The target was the lactose-specific IIA component of the Lacticaseibacillus phosphotransferase system, which imports sugars. Its site was a largely helical surface, with methionines, leucines and alanines lying among charged side chains.

Target sequence: MQHQMYDEDKGAVMVSMKAEQMAAMMTLMSAAGDAENATMTAIDEAKAGHAERSRKLLKQADAKLKQAHQLRPRC

The starting binder, a 76-residue miniprotein, met this site with two helices: DEFDEILREFKKNMGEYAIYLALLMKSIDKGDLEDIEEKAKIVRKIIRKLKKQLKSVLLEESEEEEEEFEEEEEEE

This is the structural model for those sequences.
Amino acid sequence: MQHQMYDEDKGAVMVSMKAEQMAAMMTLMSAAGDAENATMTAIDEAKAGHAERSRKLLKQADAKLKQAHQLRPRC
Amino acid sequence: DEFDEILREFKKNMGEYAIYLALLMKSIDKGDLEDIEEKAKIVRKIIRKLKKQLKSVLLEESEEEEEEFEEEEEEE
């Protein structure tokens, strides 16, 4: 039984972790950007007196953050 | 685990963002424009922190190229 088989397992885990983790990070960055845009628009709508439109946009931003917050490849 | 720590901190900031979104909704319901602007500034700051965390992990190797380009443009 060789110690190198254990090292190969570690290497495979690192590769898988990096690829999936990068995809998750890009998704989080995209969700943060979408949430930012919705939030900024909501602020503009609120200043214009469009409270209902503003709330809708903030709910969209919140939904984006909750989706991203629950995003994990393994659980 | 390095990634788990980064993700945990990122989720912590996202949780703070969600809290201020709820406060923004309440401020909008009250029609308090001054409060809305204050909450908006806080939310924008949190969003910038989130993006900076992701960039420091993903773009740290490319940061030198981007910094060089932008500095030359700004000096003009």

All structures and effects on binding were computed, not measured. Each design made several swaps in the template, the best binder up to that point. Swapped residues always belong to the binder, and the partners they touch to the target.

The first design changed helix 1 with Leu7→Ala, Lys11→His, Ala18→Phe and Leu21→Asp. Leu7 had rested on the target's Arg72, Lys11 had hydrogen-bonded to the His69 backbone, Ala18 had grazed Asp62 and Leu65, and Leu21 had lain against Thr39, Ala61 and Asp62. Predicted binding strength seemed level with the template, which was kept. Phe18 reached Asp62 and Lys66, perhaps offsetting faded contacts at 7 and 11 and the like charges of Asp21 and target Asp62.

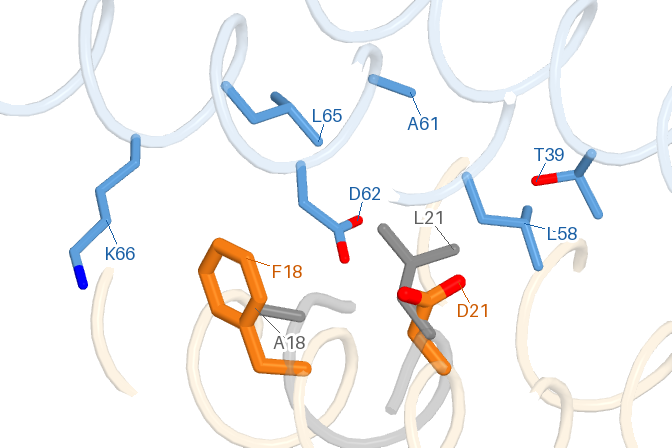
Leu21→Asp and Ala18→Phe near target Thr39, Asp62 and Lys66, with old side chains gray, new ones orange and target residues blue. These views use one predicted model apiece and draw its polar contacts as dashes; the text goes by what most predictions agree on, which may be fewer bonds.

Next came Phe3→Tyr, Leu21→Val, Met25→Gln and Leu54→Val. Phe3 had touched the target's Gln21 and Met25, binder Met25 its Leu58 and Lys59, and Leu54, on helix 2, its Met25, Leu28 and Met29. The modelled complex bound less tightly than the template. Every swapped position lost partners, suggesting a cumulative loss of packing.

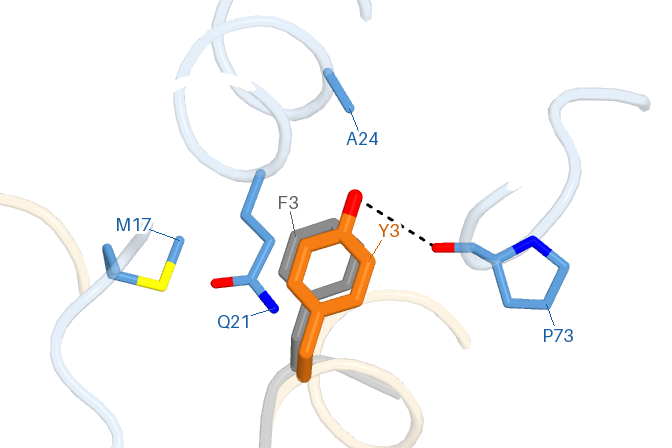
Phe3→Tyr near target Gln21, with the old binder laid onto the new pose.

Ile6→Tyr, Leu7→Trp and Met14→Leu replaced a light touch on target Met25, the Arg72 contact, and a broad contact with Leu28, Leu65, Ala68 and His69. Predicted affinity fell. Trp7 found the target's Met25, Leu28 and Pro73, but Tyr6 had no steady partner and Leu14 kept only Leu65 and His69. The added bulk apparently did not repay the losses.

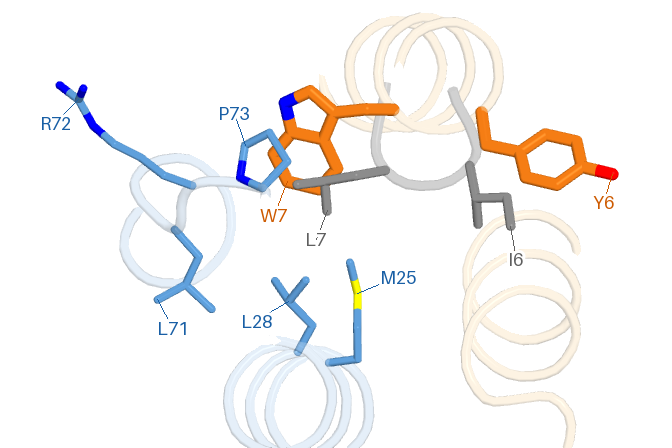
Leu7→Trp and Ile6→Tyr near target Met25, Leu28 and Pro73.

Ala18→Leu, Leu24→His and Glu37→Ile followed. Ala18 had been marginal, Leu24 had sat against target Leu58, and Glu37 had formed a salt bridge with Lys47. There was reason to expect weaker binding. No reliable pose emerged, so lost hydrophobic packing or charge pairing could only be suspected.

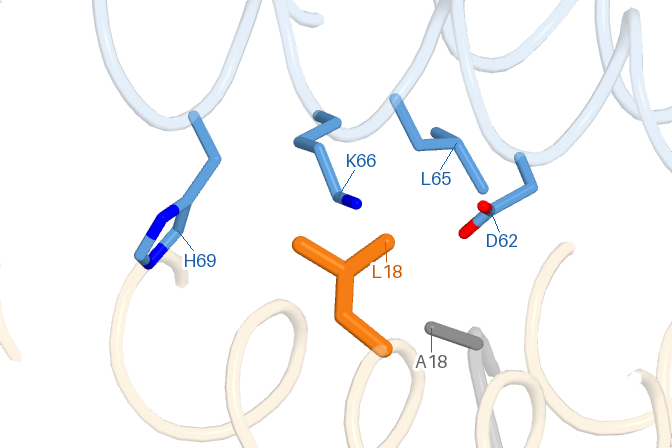
Ala18→Leu near target Asp62 and Leu65.

Arg44→Tyr, Lys55→Phe and Leu58→Phe put rings on helix 2. Arg44 had leaned on target Met40, Lys55 had no regular partner, and Leu58 had brushed Met22 and Met25. The model indicated unaltered binding, and the template stayed. Tyr44 kept Met40, Phe55 remained unengaged and Phe58 met target Met14, so the rings seemed to add little.

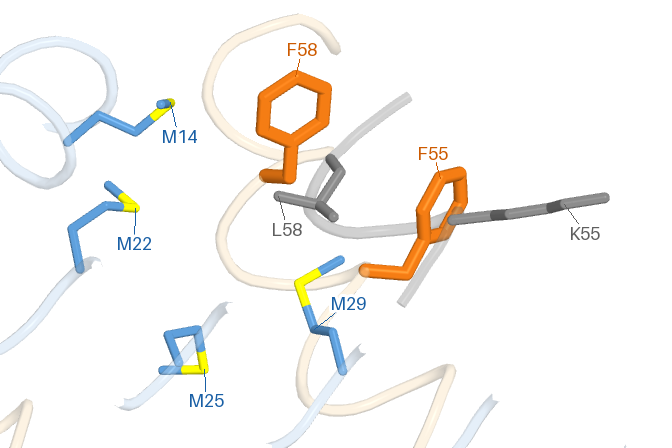
Leu58→Phe and Lys55→Phe near target Met14, Met22 and Met25.

Asp1→Ala, Arg44→Lys and Leu54→Val altered the unengaged first residue, the Met40 contact and the contact with the target's Met25, Leu28 and Met29. Predicted binding was unaffected, leaving the template in place. Lys44 only skimmed Met40, and Val54 again lost Leu28. Valine at 54 was therefore unlikely to explain the earlier decline by itself.

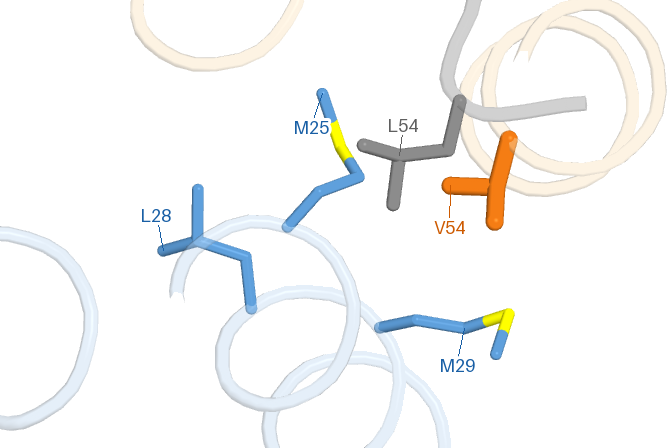
Leu54→Val beside target Met25, Leu28 and Met29.

Another design combined Leu21→Tyr, Asp29→Tyr, Arg44→Phe and Leu58→Met. Asp29 had paired with target Arg55, while the others had lain near Asp62, Met40 and Met22, respectively. Computed binding strength seemed lower than the template's. The pose was too uncertain for contacts to explain why.

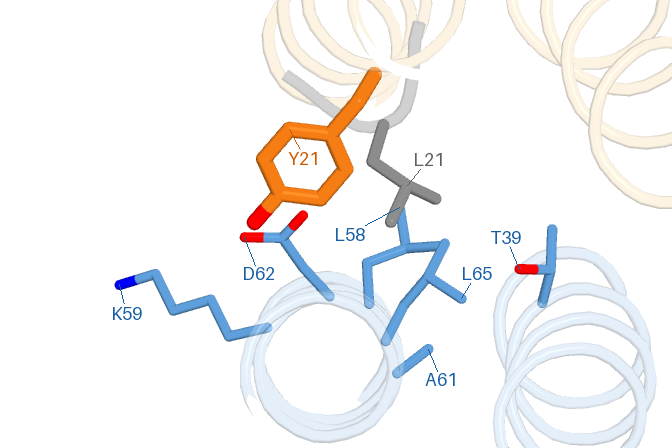
Leu21→Tyr near target Thr39, Ala61 and Asp62.

Tyr17→Phe, Leu21→Lys and Glu65→Leu came next. Tyr17 had hydrogen-bonded to the target's Thr39 and the backbone of Ala35 and Glu36, Leu21 had adjoined Asp62, and Glu65 had no steady partner. The modelled complex bound more tightly, and this design became the template. The pose shifted: Phe17 settled on the target's Ala61, Asp62 and Leu65, and Lys21 formed a salt bridge with Asp62, while binder Leu65 stayed free. Losing the hydroxyl may have let the ring move as the lysine supplied a complementary charge, though neither swap was tested alone.

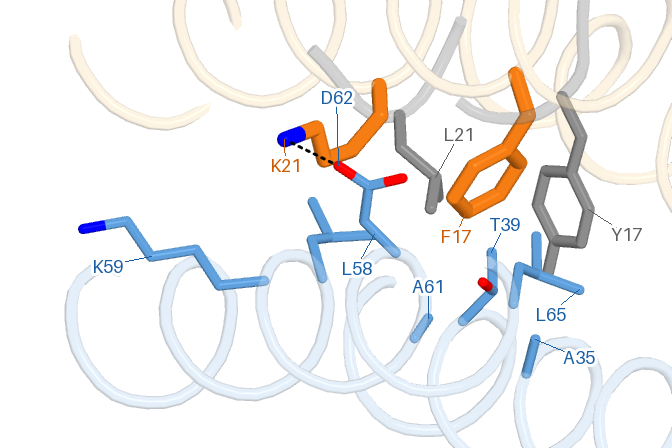
Tyr17→Phe and Leu21→Lys near target Ala61, Asp62 and Leu65.

On this template, Ile6→Phe, Met14→Ser, Arg44→Leu and Glu61→Leu were tried. Ile6 had touched target Met25, Met14 had covered Leu65, Lys66 and His69, Arg44 had touched Ile43, and Glu61 had been unengaged. Predicted affinity rose, and all four were carried forward. In another shifted pose, Phe6 kept Met25 and Ser14 made little contact, but Leu44 spanned Thr39, Met40 and Ile43, and Leu61 reached Gln21 and Met22. Binder Arg48 also paired with Glu36, and binder Leu65 met Lys18. Exchanging charges for leucines plausibly helped helix 2 lie along the hydrophobic surface.

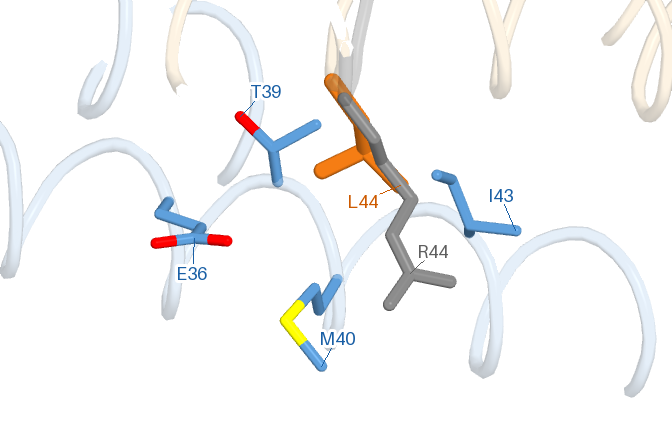
Arg44→Leu beside target Thr39, Met40 and Ile43.

Asp4→Leu, Leu44→Phe and Leu50→Phe changed residues resting, respectively, on the target's Pro73, the patch around Met40, and Leu65. There was reason to expect weaker binding. Leu4 lost Pro73, while both rings kept their partners and Phe44 added Glu36. The contacts did not clearly explain the decline.

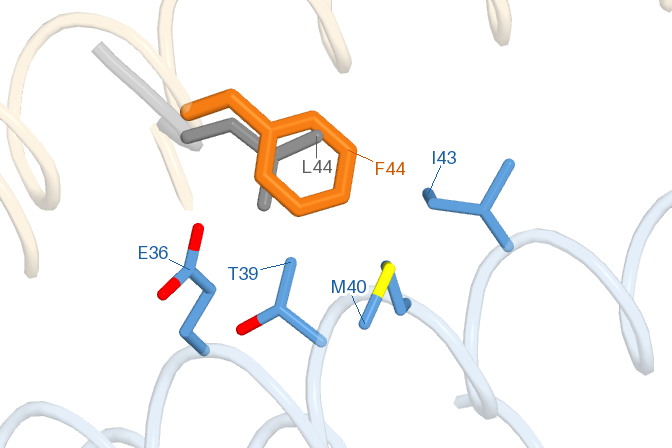
Leu44→Phe beside target Glu36, Thr39, Met40 and Ile43.

Ile36→Pro, Glu37→Gln, Lys55→Ala and Glu68→Lys all fell in helix 2. Ile36 had grazed target Ala46, Lys55 had touched Met29, and the glutamates had paired with Lys47 and Lys18, respectively. The model indicated greatly impaired binding. Both salt bridges vanished, and Ala55 scarcely reached Met29. Lost charge pairing was a likely cause, and proline may also have disturbed the helix.

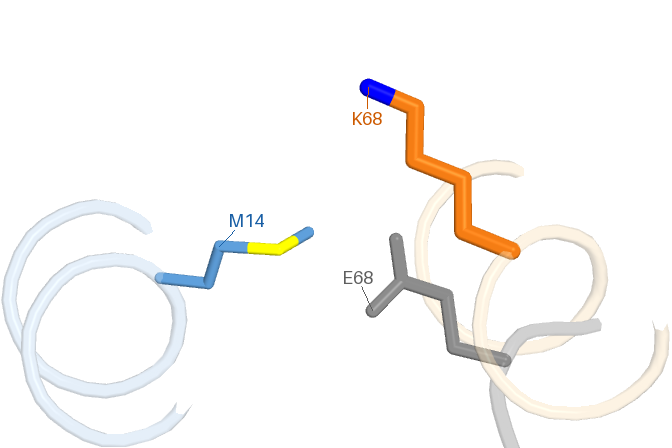
Glu68→Lys near target Met14, with the old binder laid onto the new pose.

Ala18→Ser, Ser62→Phe and Glu68→Asp replaced faint contacts with the target's Asp62 and Lys66, another with Met22, and the glutamate paired with Lys18. Predicted binding was unaffected, and none was retained. Ser18 hydrogen-bonded to Asp62, Phe62 lay on Met22, and Asp68 preserved the salt bridge, suggesting that either acid could serve there.

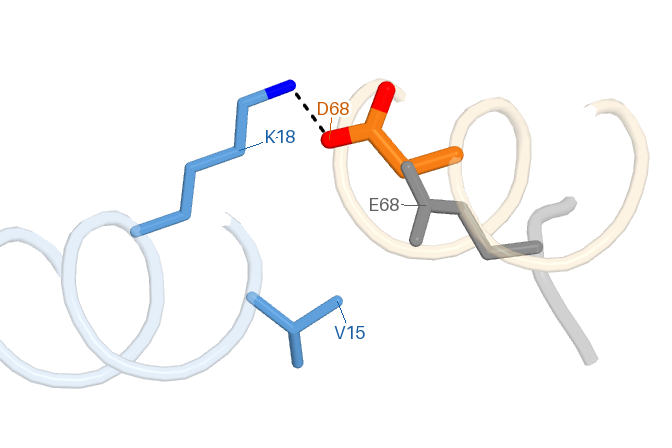
Glu68→Asp near target Val15 and Lys18.

In Asp1→Val, Leu7→Gln and Met25→Asp, the old residues had touched, respectively, nothing steadily, target Leu71, and target Arg55 and Lys59. Computed binding strength seemed level, so the template stood. Gln7 lost Leu71, Asp25 kept only Arg55, and binder Lys21 lost its salt bridge. A new hydrogen bond from binder Ser14 to His69 may have compensated.

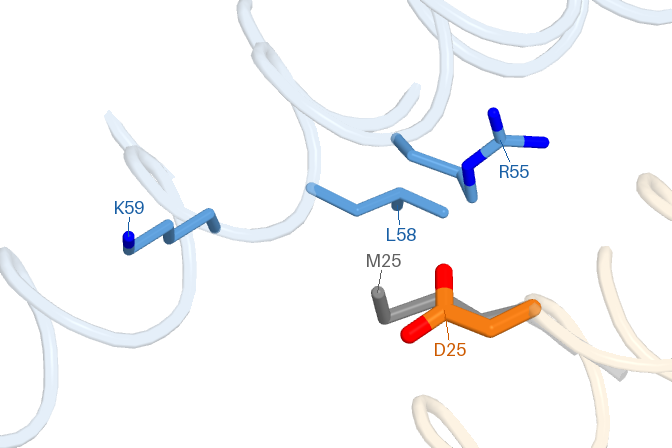
Met25→Asp near target Arg55, Leu58 and Lys59.

Glu37→Phe, Arg48→Leu, Lys51→Glu and Leu65→Ser followed. Glu37 had paired with target Lys47, Arg48 and Lys51 had both paired with Glu36, and Leu65 had leaned on Lys18. The modelled complex bound far less tightly. Those salt bridges disappeared, Glu51 placed a negative charge beside Glu36, and Ser65 hardly reached Lys18. Repulsion probably compounded the lost attraction.

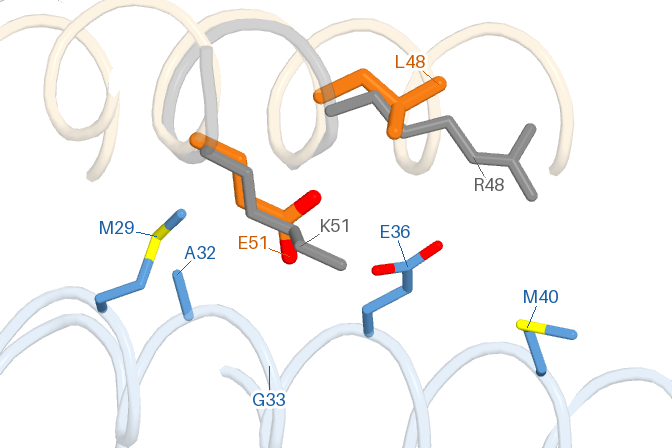
Lys51→Glu and Arg48→Leu near target Met29, Ala32 and Glu36.

Asp4→Glu, Phe17→Met and Leu58→Phe altered contacts with, respectively, the target's Pro73; its Ala61, Asp62 and Leu65; and its Met25, Met26 and Met29. Predicted affinity fell sharply. Glu4 lost Pro73 and Met17 kept only Leu65. Phe58 added Met22, but binder Lys51 and Lys55 left Met29. Losing the ring at 17 may have mattered, as might crowding at 58, although phenylalanine there had been tolerated in the earlier pose.

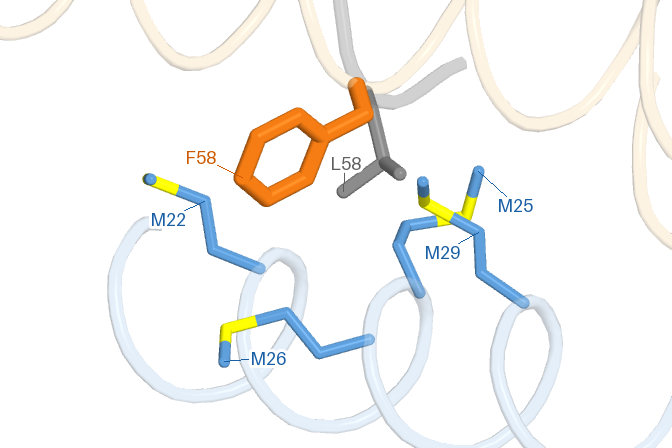
Leu58→Phe among target Met22, Met25, Met26 and Met29.

Lys11→Leu, Ile28→Gln and Ile36→Met were then combined. Lys11 had rested on target His69, Ile28 on Ala46 and Ala51, and Ile36 lightly on Ala46. There was reason to expect much weaker binding. Leu11 kept His69, and Met36 reached Ala46 and Ser54, but Gln28 largely lost the alanines. A polar amide probably suited that small hydrophobic patch poorly.

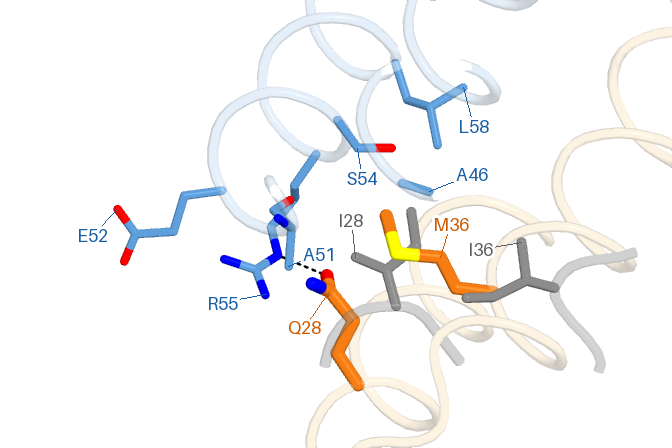
Ile28→Gln and Ile36→Met near target Ala46, Ala51 and Ser54.

Asp1→Ser, Leu54→Ile and Ser62→Phe changed the free first residue, a contact with target Leu28 and Met29, and a faint one with Met22. The model indicated improved binding, and the swaps were kept. Ser1 stayed free, Ile54 added target Met25, Phe62 covered Met22, and binder Ser14 hydrogen-bonded to His69. Since Phe62 had appeared before without a gain, the fit of Ile54 was an attractive explanation, though never isolated.

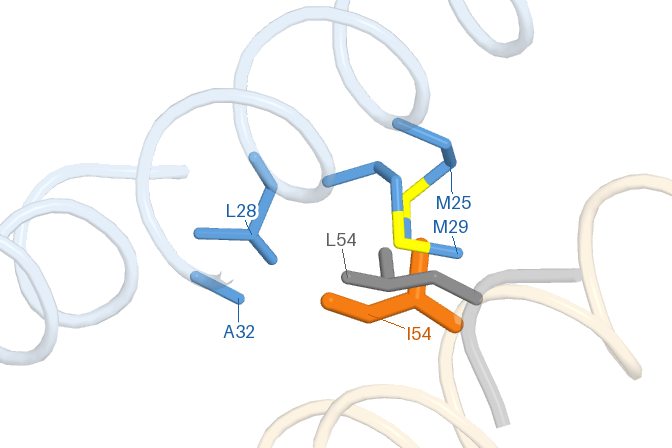
Leu54→Ile beside target Met25, Leu28 and Met29.

This design was the best overall, with a confidently modelled interface and predicted binding far stronger than at the start: SEFDEFLREFKKNSGEFAIYKALLMKSIDKGDLEDIEEKAKIVLKIIRKLKKQIKSVLLELFEELEEEFEEEEEEE

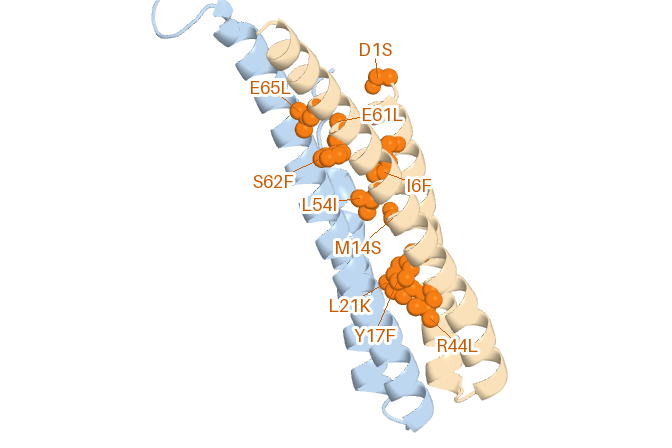
The final complex, with the target pale blue, the binder pale orange and side chains differing from the start as orange spheres.

Taken together, the predictions favored hydrophobic side chains along the target's methionine-rich helix. Binder Phe6, Ile54, Leu58, Leu61 and Phe62 covered the stretch from target Met22 to Met29, and binder Leu44 lay on Thr39, Met40 and Ile43. On helix 1, they favored phenylalanine at 17 against the target's Ala61 and Leu65, and a hydrophobic residue at 28 against its Ala46 and Ala51.

Around this packing they favored complementary charges: bases at binder 48 and 51 for target Glu36, and acids at 37 for Lys47 and at 68 for Lys18. Lysine at 21 suited target Asp62, although that pairing appeared dispensable. The changes to avoid were stripping or reversing the helix 2 charges, making position 28 polar, introducing proline at 36 and assuming that larger rings would add grip. Because swaps always came in groups, each preference remained an inference.